Interviewer: The target is an NlpE C-terminal OB domain-containing protein from Agarivorans: MIKLSATAMLIGSVLSLTACGEKPKVYSGRFIFGHEVREFIPCGRSALWWQADQDRVADLIEFYQLNTTEPYQAIYVQAEAKLLPAATDGYAQDYPAVLRLDKILDWQQAVPDSCNAPSS

The starting design is a 70-residue minibinder: MTILERLQKLINWYERQLATYDEFIEKYKQELSPEEFEEYKQESLIKKEEDRQIKEAYREAYEQGQRQQQ

This is the structural model for those sequences.
Amino acid sequence: MIKLSATAMLIGSVLSLTACGEKPKVYSGRFIFGHEVREFIPCGRSALWWQADQDRVADLIEFYQLNTTEPYQAIYVQAEAKLLPAATDGYAQDYPAVLRLDKILDWQQAVPDSCNAPSS
Amino acid sequence: MTILERLQKLINWYERQLATYDEFIEKYKQELSPEEFEEYKQESLIKKEEDRQIKEAYREAYEQGQRQQQ
């Protein structure tokens, strides 16, 4: 499905779309991790594909693995992150954008009710 | 949380992940052409084996920890 030529296109996409104008922001939302899924769902908003350097999320991933008991179960996470253009290959291409997690600020097992409510 | 409890939870996590590979293989058998499905299945089984090896490493650590707590 996804080939090495998409990697070269990905490099070009990064250059053409990453003019340095997008500022990091704090995102709060539902976080899901699995072999085919890396979802971050900001409270009341559509799911994004997340990515991160492993050292930035290693502790979060372990917490997730220790505190979930069902596939695709979500936990609540707050992170400094940067919104990037949608991916052009892989499972990530089914999402409208990629959220790069730069710094994990907090996490907890229970998702607050305020995060589950759709935005008006 | 004890070390053994942590290792058991990690083993359980990987067991759940390994089961999802089989679910998706069955799903895509019905949705893809035979040629597309075979490629997907081969890539999926490679990733499944990688996760199985990680689980086995945690299981070995769990067994070693049991002996040390005897």

How does it sit?

Designer: Its first helix runs from target Glu62, Gln65 and Leu66, past Phe33 and His35, to Glu36 and Tyr72. From the second helix, binder Tyr40 hydrogen-bonds to target Glu36. All structures and outcomes here are computed, not measured. Each candidate is built on the running best and compared with it; changed residues are the binder's, and their partners the target's.

Interviewer: Arg6 salt-bridges Glu62 and touches Leu66; Tyr21 touches His35. Should I prioritize Arg6Val/Tyr21Ser?

Designer: No, predicted binding falls. Valine keeps Leu66 but cannot pair with an acid, and little serine loses His35. Either loss could matter.

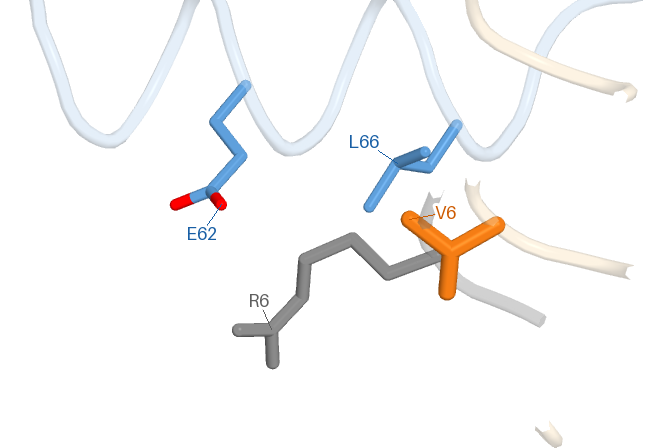
Arg6Val near target Glu62 and Leu66, with the old side chain gray, the new orange and target residues blue. The close-ups each come from a single predicted structure, whose polar contacts are dashed; a bond that most other predictions lack is treated as absent in the text.

Interviewer: Gln17 hydrogen-bonds to His35's backbone; Phe24 rests on Glu36 and Tyr72. Does Gln17Arg/Phe24Leu help or harm?

Designer: It harms predicted binding badly, leaving no reliable pose. Arginine may be too long for that backbone bond.

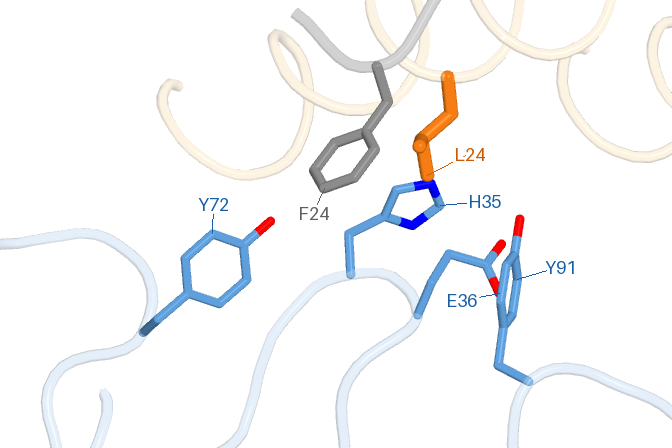
Phe24Leu near target His35, Glu36, Tyr72 and Tyr91.

Interviewer: What's the verdict on Tyr14His/Gln17Lys/Glu39Gln? Tyr14 grazes Gln65, Gln17 bonds to His35, and Glu39 has no partner.

Designer: Unfavourable, with weaker predicted binding. Lysine only leans on His35, and binder Thr20 also loses its hydrogen bond to that histidine. Those missing bonds probably contribute.

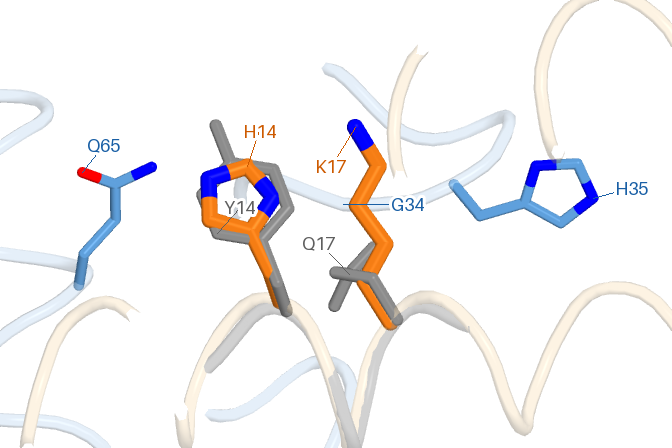
Gln17Lys/Tyr14His near target Gly34, His35 and Gln65.

Interviewer: Trp13 lies against Phe33 and Gln65, Phe24 against Glu36 and Tyr72. Is Trp13Asn/Phe24Leu a priority?

Designer: No, expected binding drops sharply, and the placement is uncertain. Asparagine probably cannot replace tryptophan's broad packing surface.

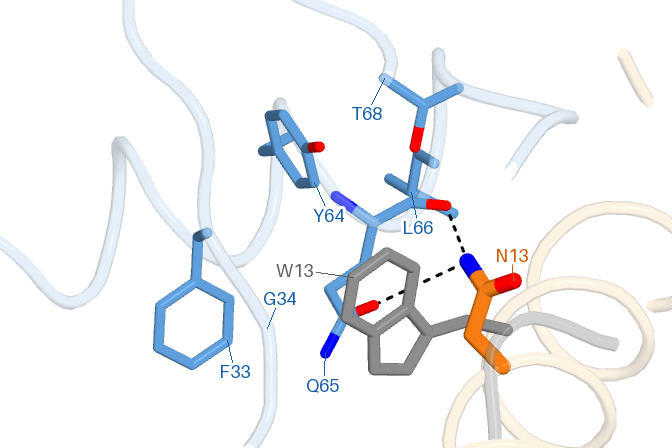
Trp13Asn near target Phe33, Tyr64 and Gln65.

Interviewer: Tell me plainly about Arg6Pro/Lys9Glu/Phe24Leu. Arg6 pairs with Glu62, Lys9 touches Leu66, and Phe24 covers Glu36 and Tyr72.

Designer: It does heavy predicted harm, with no dependable pose. Proline may disrupt the helix, and glutamate brings negative charge toward Glu62. Leucine at 24 recurs in these losses, but never alone.

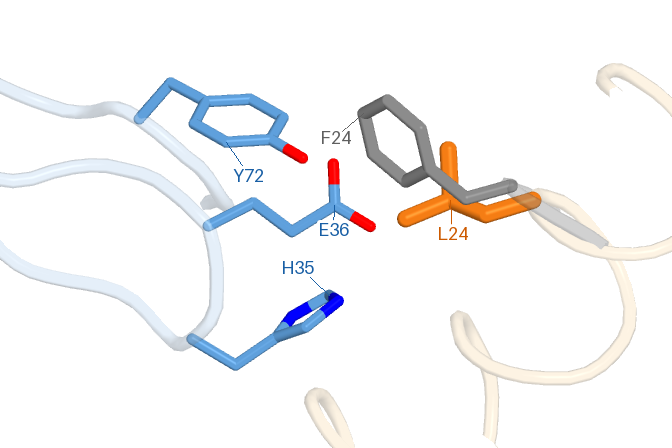
Phe24Leu laid onto the earlier pose, near target His35, Glu36 and Tyr72.

Interviewer: Your verdict on Phe24Ile/Lys48Arg? Phe24 meets Glu36 and Tyr72; Lys48 has no steady contact.

Designer: Favourable: predicted binding improves, making this the running best. Isoleucine keeps Glu36 and releases Tyr72, binder Tyr28 reaches target Tyr91, and binder Tyr40 switches its hydrogen bond from Glu36 to Tyr91. The smaller side chain may let this end resettle, though Arg48, still without a partner, could contribute.

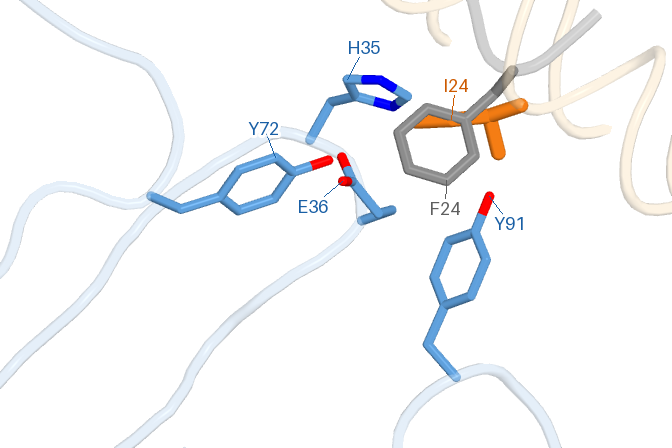
Phe24Ile near target His35, Glu36, Tyr72 and Tyr91.

Interviewer: Should I prioritize Trp13Met/Gln17Leu/Tyr21His/Tyr28Val? Trp13 covers Phe33, Gly34 and Gln65; Gln17 and Tyr21 hold His35; Tyr28 meets Tyr91.

Designer: No, modelled binding plunges, without a trustworthy pose. Leucine's side chain cannot hydrogen-bond, and three aromatics shrink, so the cause may be shared.

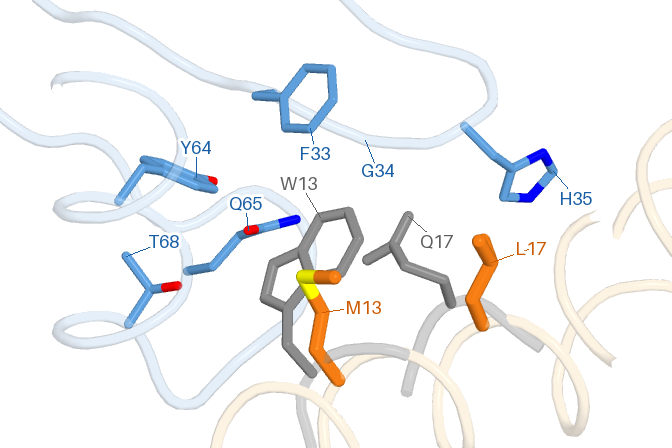
Trp13Met/Gln17Leu laid onto the earlier pose, near target Phe33, His35 and Gln65.

Interviewer: Lys9 touches Leu66, Arg16 bonds to Thr68's backbone, Tyr21 meets His35, and Tyr40 holds Tyr91. Does Lys9Tyr/Arg16His/Tyr21Asn/Tyr40Leu help or harm?

Designer: It harms greatly in prediction, and no clear placement emerges. Histidine probably lacks arginine's reach, and leucine lacks tyrosine's hydroxyl.

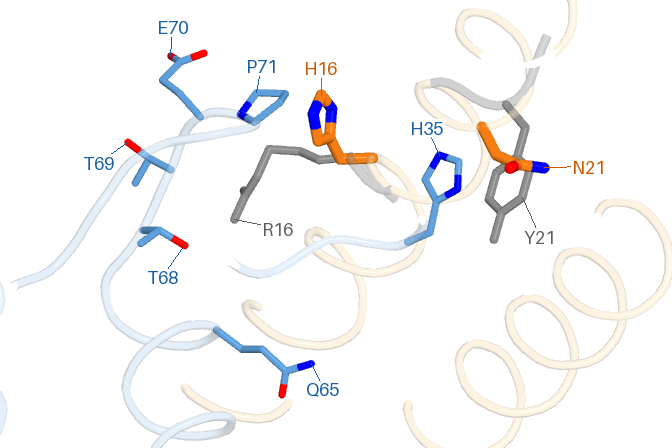
Arg16His/Tyr21Asn laid onto the earlier pose, near target His35, Thr68 and Thr69.

Interviewer: Arg6 and Lys9 share Leu66, with Arg6 also bridging to Glu62. What's the verdict on Arg6His/Lys9Trp?

Designer: Strongly unfavourable for predicted binding, with the pose unresolved. Rigid rings may suit this patch less than flexible, positively charged chains.

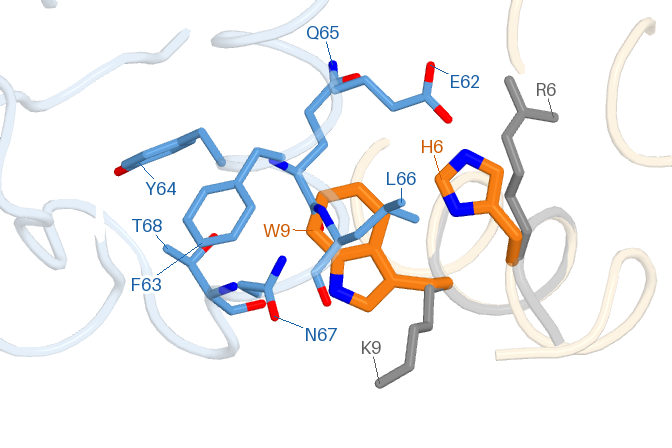
Lys9Trp/Arg6His laid onto the earlier pose, near target Glu62 and Leu66.

Interviewer: Is Trp13Tyr/Ile24Phe/Tyr40Phe/Ala57Gln worth prioritizing? Trp13 covers Phe33, Gly34 and Gln65, Ile24 touches Glu36, Tyr40 bonds to Tyr91, and Ala57 has no partner.

Designer: No, computed binding falls steeply. Tyr13 trades Phe33 and Gly34 for Tyr64. Phe24 adds His35 and Tyr91, but binder Tyr28 loses Tyr91, and Phe40 cannot hydrogen-bond to it. The losses apparently outweigh the new packing.

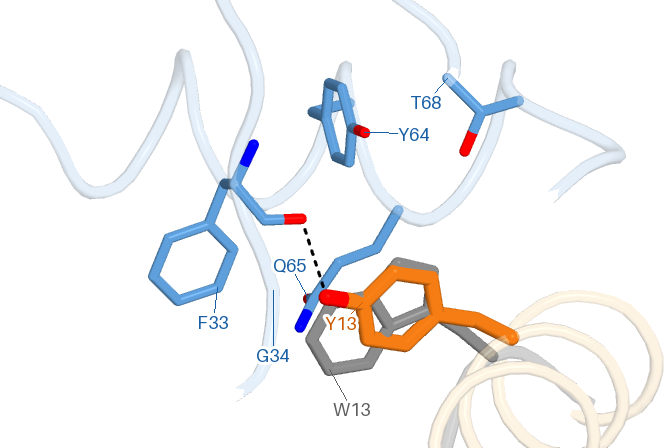
Trp13Tyr near target Phe33, Gly34, Tyr64 and Gln65.

Interviewer: Does Ile11Val/Gln17Asn/Ser33Gly/Gln64Glu help or harm? Only Gln17 has a steady contact, with His35's backbone.

Designer: It helps predicted binding and becomes the running best. Asparagine keeps the bond and also nestles against His35, while binder Arg16 adds a bond to target Thr69's backbone. A shorter amide may fit more snugly, but the other three changes could matter too.

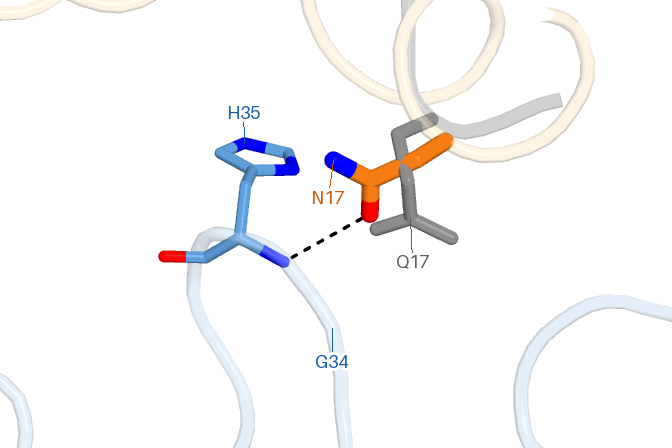
Gln17Asn near target Gly34 and His35.

Interviewer: Arg16 bonds to Thr68 and Thr69, Thr20 to His35, and Tyr28 and Tyr40 meet Tyr91. Your verdict on Arg16Glu/Thr20Gln/Tyr28Gln/Tyr40Ser?

Designer: Unfavourable, with much weaker predicted binding in a different pose. Glu16 bonds to Ser46 instead, and positions 28 and 40 lose contact. Too many anchors probably go at once.

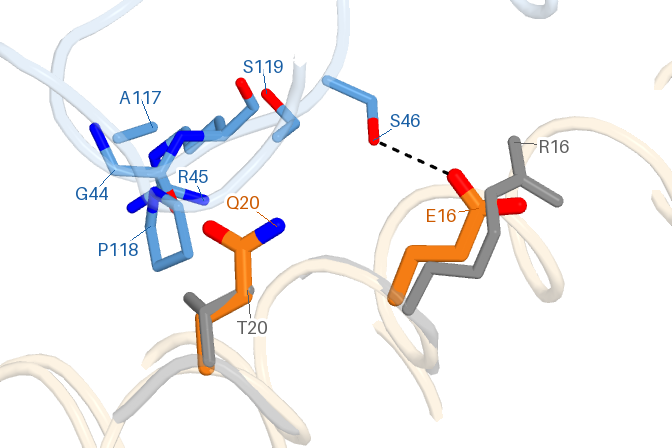
Arg16Glu/Thr20Gln with the old binder laid onto the new pose, near target Gly44, Arg45 and Ser46.

Interviewer: Should I prioritize Met1Ala/Leu10Ile/Arg16Leu? Met1 and Leu10 touch Leu66, Leu10 also Gln65, and Arg16 grips the Thr68–Thr69 backbone.

Designer: No, expected binding is far weaker, with no convincing pose. Leucine's side chain cannot donate hydrogen bonds, which is one plausible cause.

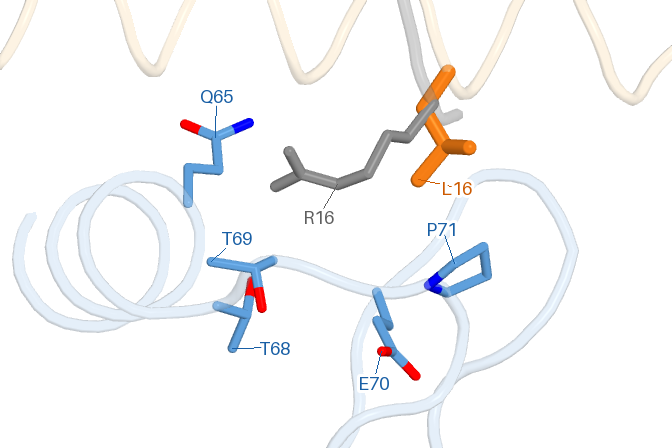
Arg16Leu laid onto the earlier pose, near target Thr68 and Thr69.

Interviewer: Leu10 meets Gln65 and Leu66, Trp13 Phe33 and Gln65, Ile24 Glu36, and Tyr28 Tyr91. Does Leu10Gln/Trp13Tyr/Ile24Val/Tyr28Arg help or harm?

Designer: It harms predicted binding severely. Gln10 bonds to Gln65, Tyr13 to Phe33's backbone, and Arg28 pairs with Glu36. Yet packing on Phe33 goes, as does binder Tyr40's bond to Tyr91. New polar links seem a poor exchange here.

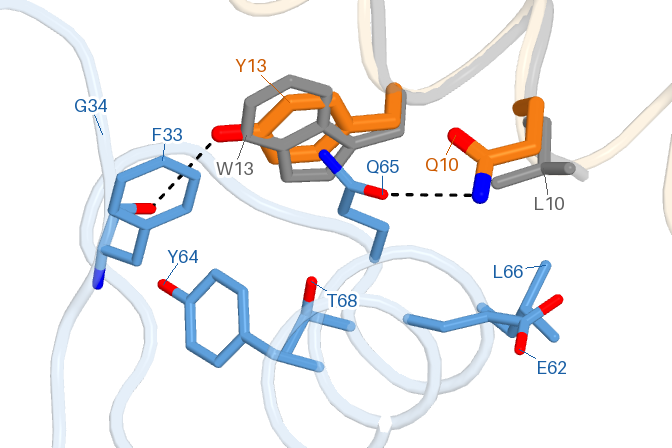
Trp13Tyr/Leu10Gln near target Phe33, Tyr64, Gln65 and Leu66.

Interviewer: What's the verdict on Trp13Tyr/Tyr28Met, where Trp13 rests on Phe33 and Gln65, and Tyr28 on Tyr91?

Designer: Very unfavourable for modelled binding. Methionine finds no partner, tyrosine again packs against Tyr64 instead of Phe33, and binder Asn17 loses its His35 bond. Tryptophan's larger ring may seat the helix, though Trp13Tyr always comes with a loss of Tyr28's contact.

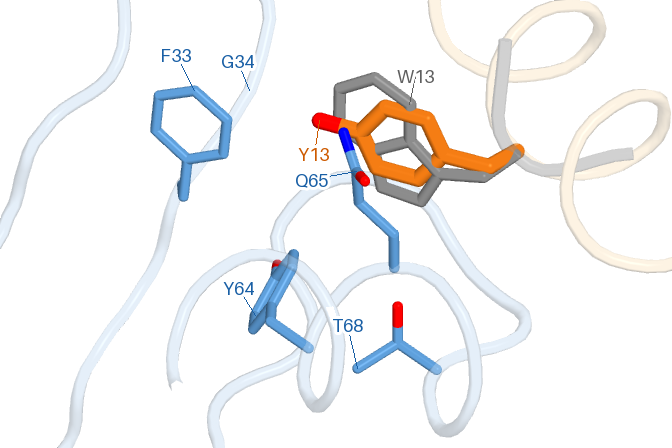
Trp13Tyr near target Phe33, Tyr64 and Gln65.

Interviewer: Lys9 leans on Leu66; Ser44 has no partner. Would you prioritize Lys9Asp/Ser44Gly?

Designer: No, predicted binding collapses and the pose is doubtful. Aspartate is short and may repel target Glu62, while glycine could loosen the second helix.

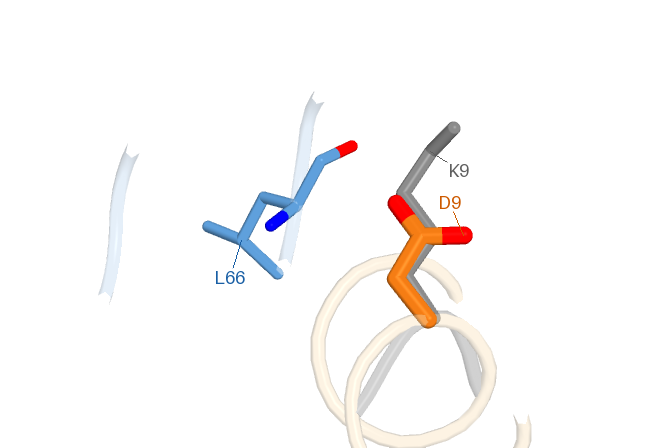
Lys9Asp laid onto the earlier pose, near target Leu66.

Interviewer: Arg6 pairs with Glu62, and Arg16 bonds to Thr68 and Thr69. Does Arg6Ile/Arg16Ile help or harm?

Designer: It harms computed binding greatly. Ile6 only brushes Leu66, and Ile16 packs along Thr69, Glu70 and Pro71 without hydrogen bonds. Binder Lys47 gains a salt bridge to target Glu36, but that apparently cannot replace the arginines' polar anchors.

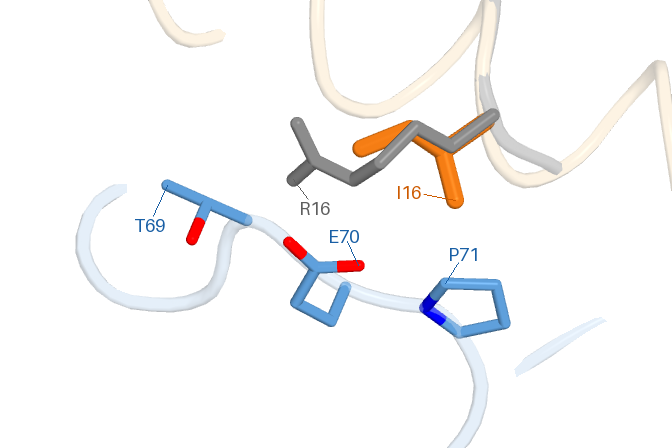
Arg16Ile with the old binder laid onto the new pose, near target Thr69, Glu70 and Pro71.

Interviewer: Your verdict on Arg6Met/Lys9Leu/Tyr21Gln/Tyr40Trp? The old residues touch Glu62, Leu66, His35 and Tyr91, in that order.

Designer: Unfavourable, with far weaker predicted binding and no settled placement. Two positive charges and two tyrosines go together, probably weakening both ends of the interface.

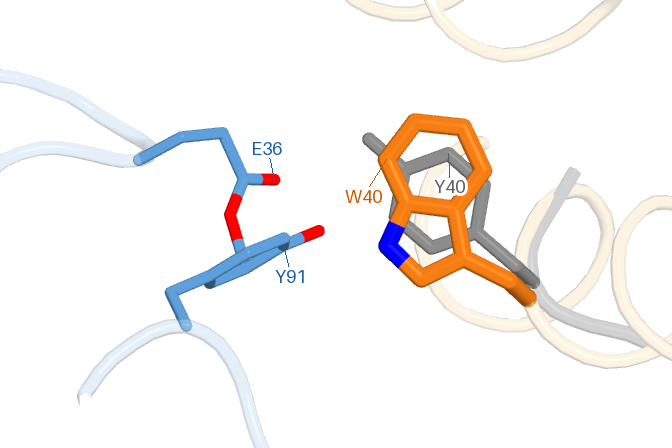
Tyr40Trp laid onto the earlier pose, near target Glu36 and Tyr91.

Interviewer: Tyr14 grazes Gln65; Glu38 and Lys47 have no steady contacts. Should I prioritize Tyr14Phe/Glu38Gln/Lys47Asp?

Designer: Yes, predicted binding rises, and it becomes the running best. Phe14 still only grazes Gln65 and the others remain partnerless, so the contacts don't explain the gain.

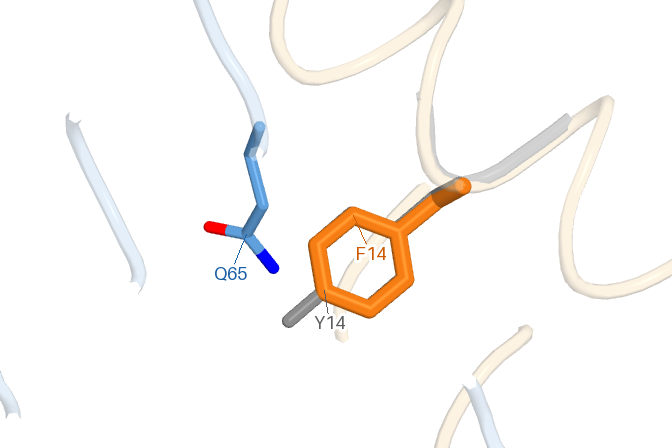
Tyr14Phe near target Gln65.

Interviewer: Which design is best overall?

Designer: That one, with a confidently modelled interface and far better predicted binding than the start. It carries Phe24Ile/Lys48Arg, Ile11Val/Gln17Asn/Ser33Gly/Gln64Glu and Tyr14Phe/Glu38Gln/Lys47Asp.

Its sequence is: MTILERLQKLVNWFERNLATYDEIIEKYKQELGPEEFQEYKQESLIDREEDRQIKEAYREAYEEGQRQQQ

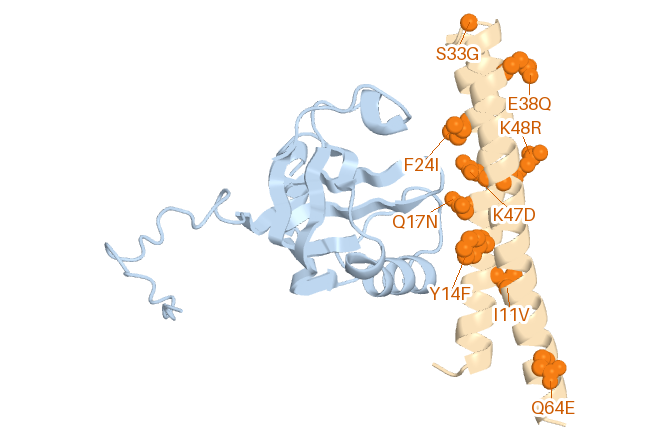
The final complex, target pale blue and binder pale orange, with side chains that differ from the start as orange spheres.

Interviewer: What does this target want from a binder?

Designer: The predictions favor arginine at binder position 6 for target Glu62, lysine at 9 and leucine at 10 against Leu66, and tryptophan at 13 across Phe33 and Gln65. Arginine at 16 holds the Thr68–Thr69 backbone. Target His35 suits a short amide at 17, threonine's hydroxyl at 20 and tyrosine at 21, with isoleucine at 24 touching it and Glu36. Tyrosines at 28 and 40 meet target Tyr91, the former also bonding to Asp94.

Since every candidate combines changes, single positions remain inferences. Still, the predictions favor avoiding hydrophobic replacements for the arginines, acids at 9 or 16, smaller residues at 13, long basic chains at 17, leucine at 24, and the loss of the tyrosines around His35 and Tyr91.